Designing a nanobody against a VapC family toxin

The target, a type II toxin-antitoxin system VapC family toxin from Comamonadaceae: MKVVIDNSVVMRWLFNDGTKADKDYATKVAGLVETHDVHVPALFVAEAANVISRALKAQVINADDSTTCFELINEMAATIASPKDTHAVMQLTQRAQEDNLSAYDASYLLLAENLNCALATLDKDLRKAAKRRKIEIACL

The starting binder, a nanobody: QVQLVESGGALVQPGGSLRLSCAASGFSIIFYEMRWYRQAPGKEREWVAGMAGALGRTSYEDSVKGRFTISRDDARNTVYLQMNSLKPEDTAVYYCNVYNPPDYWGQGTQVTVSS

Co-folded model of the target and the binder:
Amino acid sequence: MKVVIDNSVVMRWLFNDGTKADKDYATKVAGLVETHDVHVPALFVAEAANVISRALKAQVINADDSTTCFELINEMAATIASPKDTHAVMQLTQRAQEDNLSAYDASYLLLAENLNCALATLDKDLRKAAKRRKIEIACL
Amino acid sequence: QVQLVESGGALVQPGGSLRLSCAASGFSIIFYEMRWYRQAPGKEREWVAGMAGALGRTSYEDSVKGRFTISRDDARNTVYLQMNSLKPEDTAVYYCNVYNPPDYWGQGTQVTVSS
Repeated sequence: MKVVIDNSVVMRWLFNDGTKADKDYATKVAGLVETHDVHVPALFVAEAANVISRALKAQVINADDSTTCFELINEMAATIASPKDTHAVMQLTQRAQEDNLSAYDASYLLLAENLNCALATLDKDLRKAAKRRKIEIACL
Repeated sequence: QVQLVESGGALVQPGGSLRLSCAASGFSIIFYEMRWYRQAPGKEREWVAGMAGALGRTSYEDSVKGRFTISRDDARNTVYLQMNSLKPEDTAVYYCNVYNPPDYWGQGTQVTVSS
């Protein structure tokens, strides 16, 4: 079984912030890491690195904390989907426009569609777009 | 299958120290909130310490602050409770807990602080 996991869930695992409902959802998704092949788009790498880098720069976390973040990301054992060529630019632009999403969010939804698998996300706009495309939201 | 196995409970003198261990299997502790509880004879189980999120934000019950330290070793999938300056009132069965509805519990380990 495959699953696409959005950065919004990973951030809950790292910081344990947000509402009780958000944290309970993220805990359910953590159970999927044990039983599913986790997939993320290539943009996840830049997205996660940016969050960690900004947190380090703002001194919200220290170097030991950043090592722990890297350990969690490694423990996800995520398969990173890389585009083959620059046709991905046109494809993501079109999907972002059609679904009224950022290119980041559109990349998660497109990956779940291409893999015929569920998407785990806390992002409301991404959930709405997934519903319109009949892509299952995991752990609902 | 999720399992939590506590160890390290013993009889110690007041002012002594112990280190409890909780070995977890069936899940990676880095994704979860890990907690210690204790239950003295005739009392309700009470929360003692917790570690939430991968960045390990710790919290403690007031009566153990400064004496007890929760920690973990992610490579060994193990959570620890270092207990210093032990008092007779710390005598209890200590339980490891993971927050995951439903919660999972270990079998407990007995700590006895007595002259």

The site is mostly helical. Its hydrophobic residues include target W13, L14, F15, A30, V33, L72 and M76, and its acidic ones are D24, E34, D65, E71 and E75. Residues are numbered sequentially along each chain, not by an antibody scheme. All structures and binding outcomes here are computed rather than measured. Each design is made from, and compared with, the best so far, called the reference.

The first design makes S28R/F31R in CDR1. Binder S28 hydrogen-bonds to target E75 and, through its backbone, to E34, while binder F31 lies against target W13, A30, V33, L72, E75 and M76. If the binder takes on both changes, its engagement is predicted to be greatly impaired. No reliable pose emerges. A charge probably suits the phenylalanine's hydrophobic patch poorly, though the two changes are not separated.

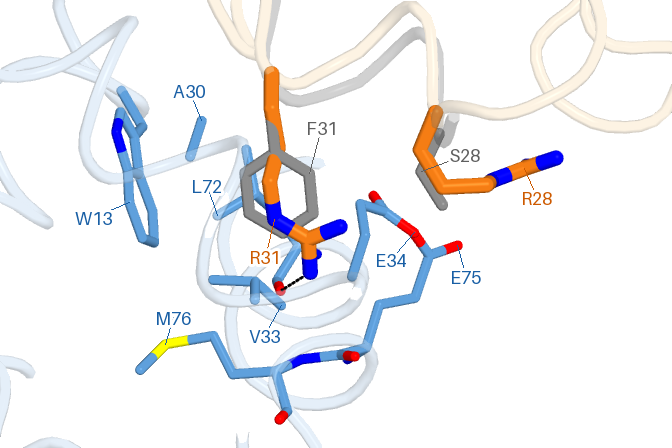
S28R/F31R near target W13, E34, L72 and E75, with old side chains gray, new ones orange and target residues blue. Here and below, any dashes link polar atoms that lie close in one sampled model; some don't hold up in repeat predictions, and the text doesn't count them.

Next comes A54Q/L55A in CDR2. Binder A54 and L55 form backbone-to-backbone hydrogen bonds with target W13 and L14 respectively. Both touch target L14, and the leucine also meets target F15, D65, T68 and C69. Predicted affinity for this pair is severely compromised, and the binder's placement becomes uncertain. Glutamine may crowd the backbone pairing, or alanine may leave the leucine's space empty.

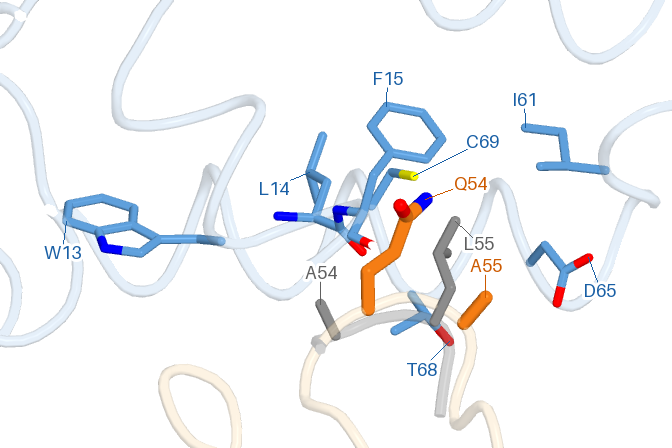
A54Q/L55A overlaid on the reference pose, near target W13, L14, F15 and T68.

I30R replaces a CDR1 isoleucine that rests on target E71, L72 and E75. After I30R, the modelled affinity is lower, with no dependable pose. Despite the nearby glutamates, this spot may favor compact hydrophobic packing over a long, charged side chain.

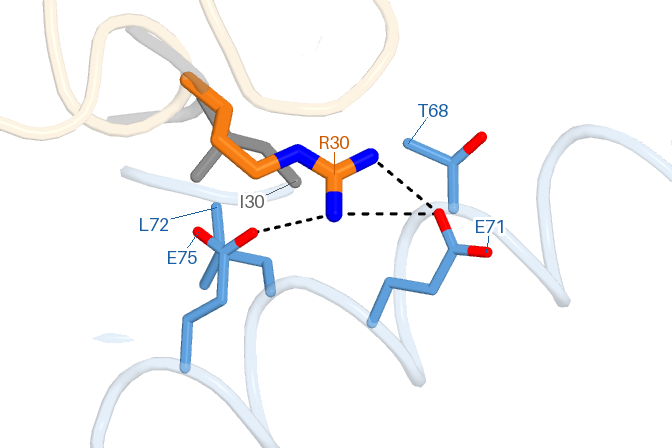
I30R beside target E71, L72 and E75.

F27D/L55S alters a CDR1 phenylalanine that only grazes target E34, along with the leucine lying on target L14 and F15. Predicted affinity for this variant goes down sharply, and its contacts cannot be trusted. Small, polar serine probably cannot replace the leucine's packing, and aspartate may also be repelled by target E34.

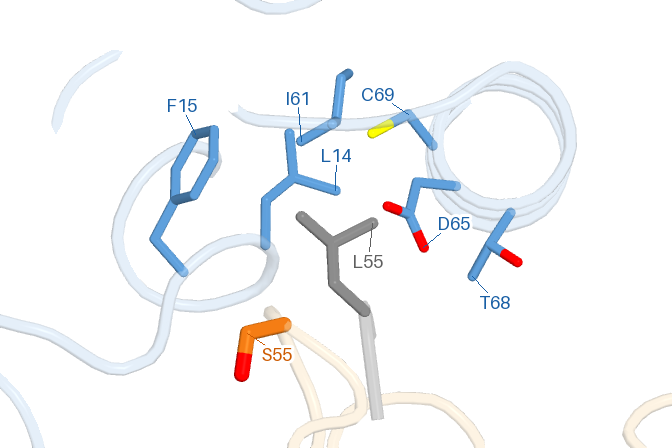
L55S overlaid on the reference pose, near target L14, F15 and T68.

Y32W/L55N changes the same leucine together with a CDR1 tyrosine that sits against target T27 and A30. With these changes, engagement is expected to be badly impaired, and no convincing complex forms. Asparagine is near leucine in size, so its polarity may be the problem, but the larger tryptophan could contribute.

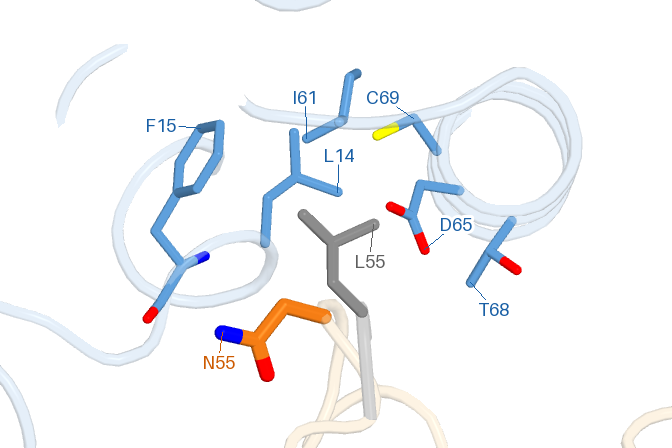
L55N overlaid on the reference pose, near target L14, F15 and C69.

S28Q replaces the serine that hydrogen-bonds to target E34 and E75. Computed affinity for S28Q is essentially unaltered, so the reference stays. Glutamine keeps the backbone bond to target E34, but neither it nor binder I30 now contacts target E75. The serine's bond to that glutamate therefore seems dispensable.

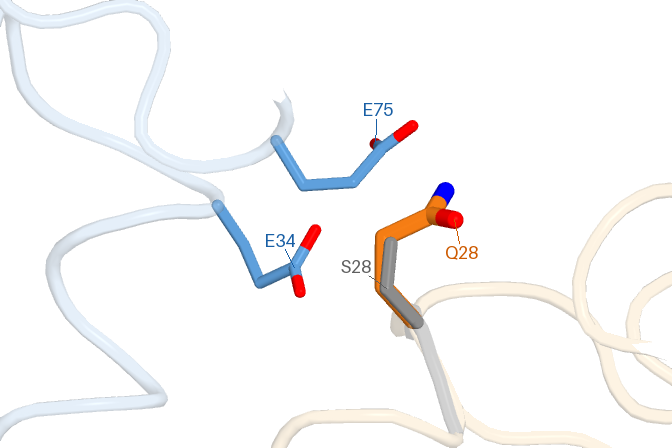
S28Q beside target E34 and E75.

F31Q changes only the ring that lies among target W13, V33, L72 and M76. After F31Q, the predicted affinity is far lower, and the binder has no clear placement. Neutral glutamine fares poorly, as the design with arginine here does, which suggests that this patch needs a large hydrophobic partner.

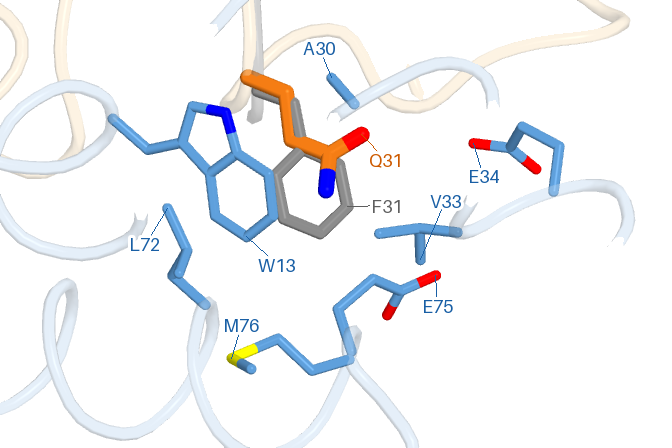
F31Q overlaid on the reference pose, near target W13, V33, L72 and M76.

L55R puts arginine where leucine touches target L14, F15, T68, C69 and the acidic D65. Predicted affinity for L55R goes down steeply, leaving no reliable pose. Any attraction to target D65 is probably outweighed by the cost of putting a long, charged group among hydrophobic residues.

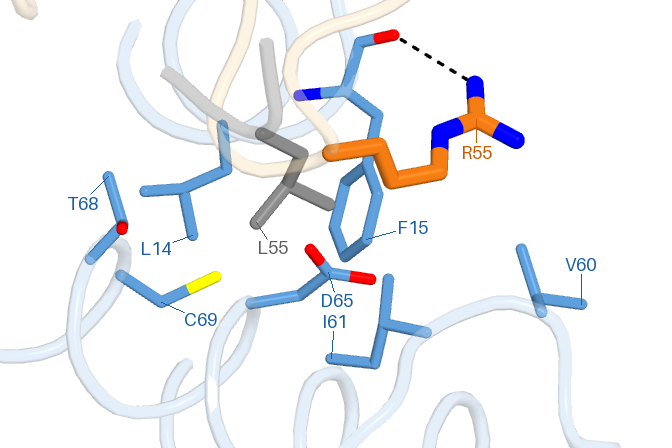
L55R among target L14, F15, I61 and D65.

L55Y offers an aromatic ring to the leucine's neighbors, including target L14 and F15. If the binder takes on L55Y, its engagement is predicted to be strongly impaired. The pose is again uncertain. Tyrosine may be too bulky or its hydroxyl poorly placed, suggesting that shape matters here alongside hydrophobicity.

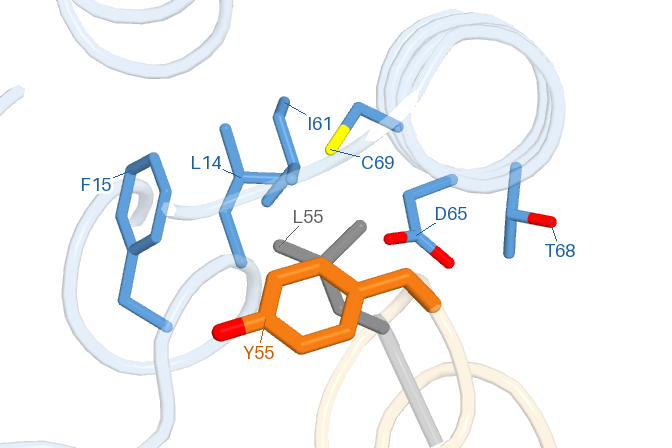
L55Y among target L14, F15, T68 and C69.

S28K returns to the serine bonded to target E34 and E75. Predicted affinity for S28K is improved, and this design becomes the reference. Lysine lies against both glutamates, forms a salt bridge with target E75 and hydrogen-bonds to that residue's backbone, although binder I30 loses its contact there. Since neutral glutamine gives no gain, the charge probably helps. Arginine is only tested alongside F31R, so its own effect is unknown.

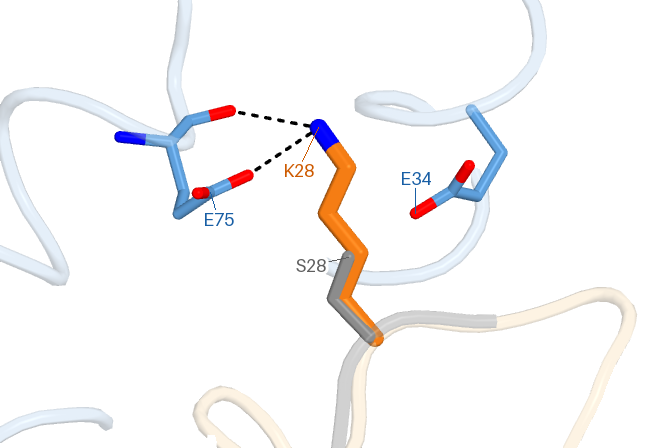
S28K beside target E34 and E75.

F27I swaps the phenylalanine that grazes target E34 for a smaller, branched side chain. After F27I, the modelled affinity is higher, and the change joins S28K in the reference. Isoleucine still only brushes target E34, but binder I30 regains its packing on target E75. The benefit may be indirect, through the shape of CDR1.

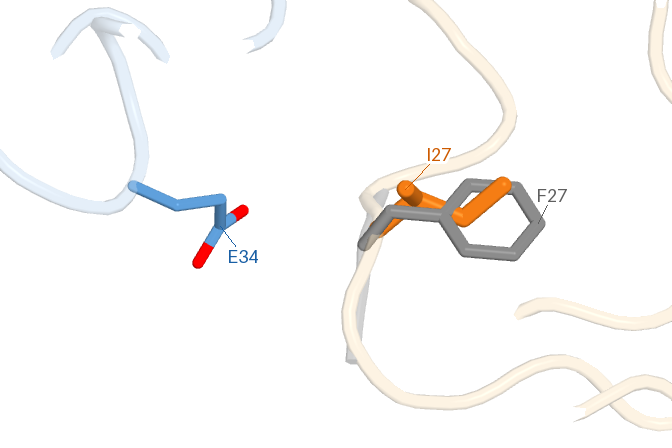
F27I near target E34.

Y99V/N100G moves to CDR3. Binder Y99 hydrogen-bonds to target K20 and D24 and rests on the latter, while binder N100 touches target T27. Predicted affinity for this variant goes up, and both changes are carried forward. The new residues hardly reach the target, but binder P101 now settles on target D24 and T27, and binder L55 regains packing on target L14. Smaller side chains may let the loop sit closer, though neither change can be credited alone.

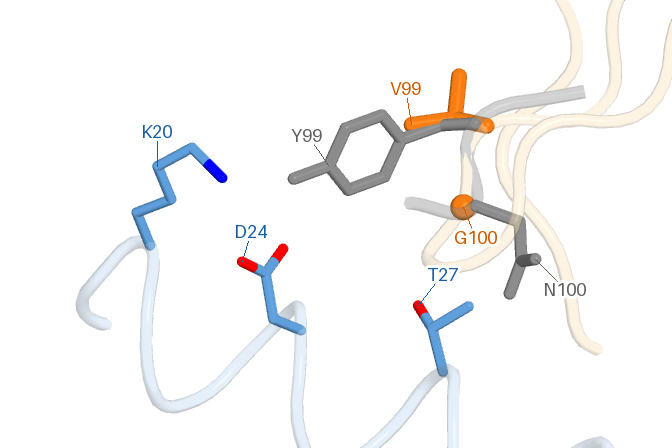
Y99V/N100G near target K20, D24 and T27.

G100S adds a small side chain to the new glycine, which skims target D24 and T27. With G100S, engagement is expected to be impaired, so glycine stays. Serine makes only faint contact with target T27. The contacts explain little, but glycine may allow a backbone turn that serine resists.

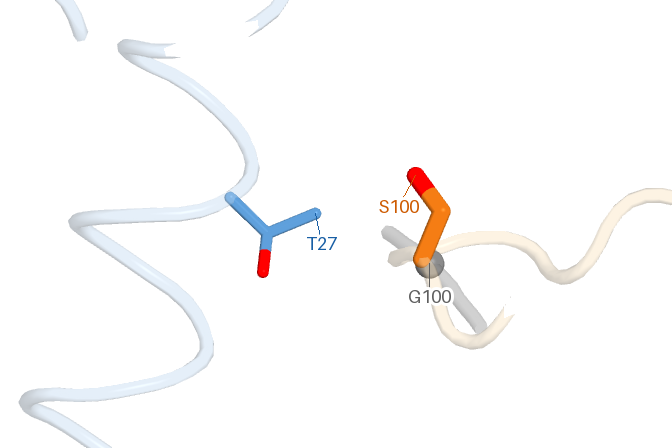
G100S near target T27.

Y32F removes the hydroxyl from a tyrosine that, in the current reference, lies on target T27 and A30 and hydrogen-bonds to the backbone of target G31. Computed affinity for Y32F is about unaltered, and the reference keeps tyrosine. Phenylalanine retains the packing without the hydrogen bond. Also lost are binder K28's backbone bond to target E34 and the contacts of binder A52 and A54 with target N16 and L14 respectively. The ring seems to matter more than its hydroxyl.

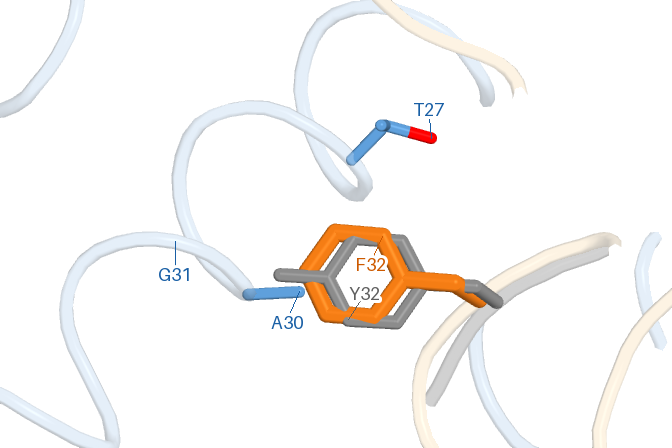
Y32F beside target T27, A30 and G31.

M34I changes a CDR1 methionine that has no lasting contact with the target. After M34I, the predicted affinity is about the same, and the change is not kept. Isoleucine makes no stable contact either, which probably explains the indifference.

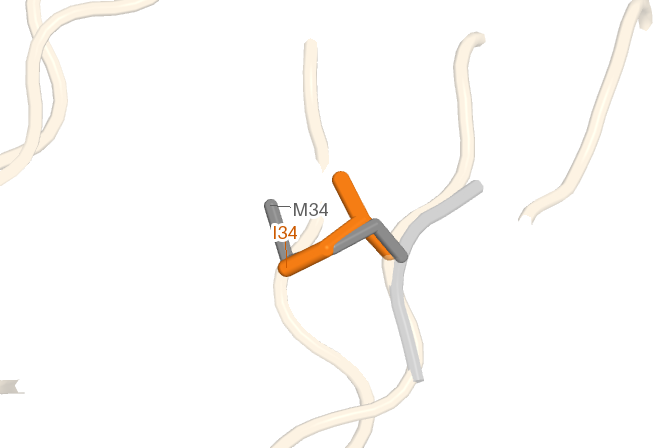
M34I, with no target residue close enough to be drawn.

The best design overall carries F27I/S28K/Y99V/N100G. It is predicted to bind far better than the start, though its modelled interface is only moderately certain.

Its sequence: QVQLVESGGALVQPGGSLRLSCAASGIKIIFYEMRWYRQAPGKEREWVAGMAGALGRTSYEDSVKGRFTISRDDARNTVYLQMNSLKPEDTAVYYCNVVGPPDYWGQGTQVTVSS

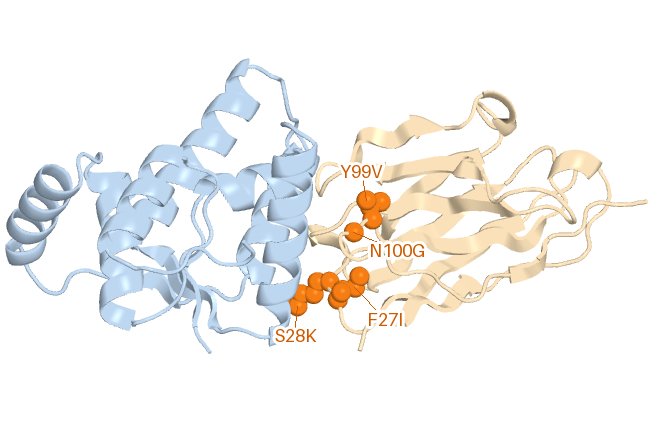
The final complex, with the target pale blue, the binder pale orange and the F27I/S28K/Y99V/N100G side chains as orange spheres.

The predictions favor a binder with two hydrophobic anchors: F31 on the patch around target W13, V33, L72 and M76, and L55 against target L14, F15, T68 and C69. Binder A54 and L55 also pair their backbones with the target's. Around these anchors, the models prefer isoleucine at binder position 30, lysine at 28 to meet target E75, and a ring at 32, where tyrosine and phenylalanine serve about equally. Isoleucine at binder position 27 and the V99/G100 pair appear to help indirectly, the pair by letting binder P101 rest on target D24, T27 and K28.

The predictions disfavor polar or charged replacements at either anchor, tyrosine at binder position 55, arginine at 30 and serine at 100. A nearby acidic residue is not enough to justify a positive charge: in these models, the charge helps where it forms a salt bridge without displacing a well-packed hydrophobic side chain.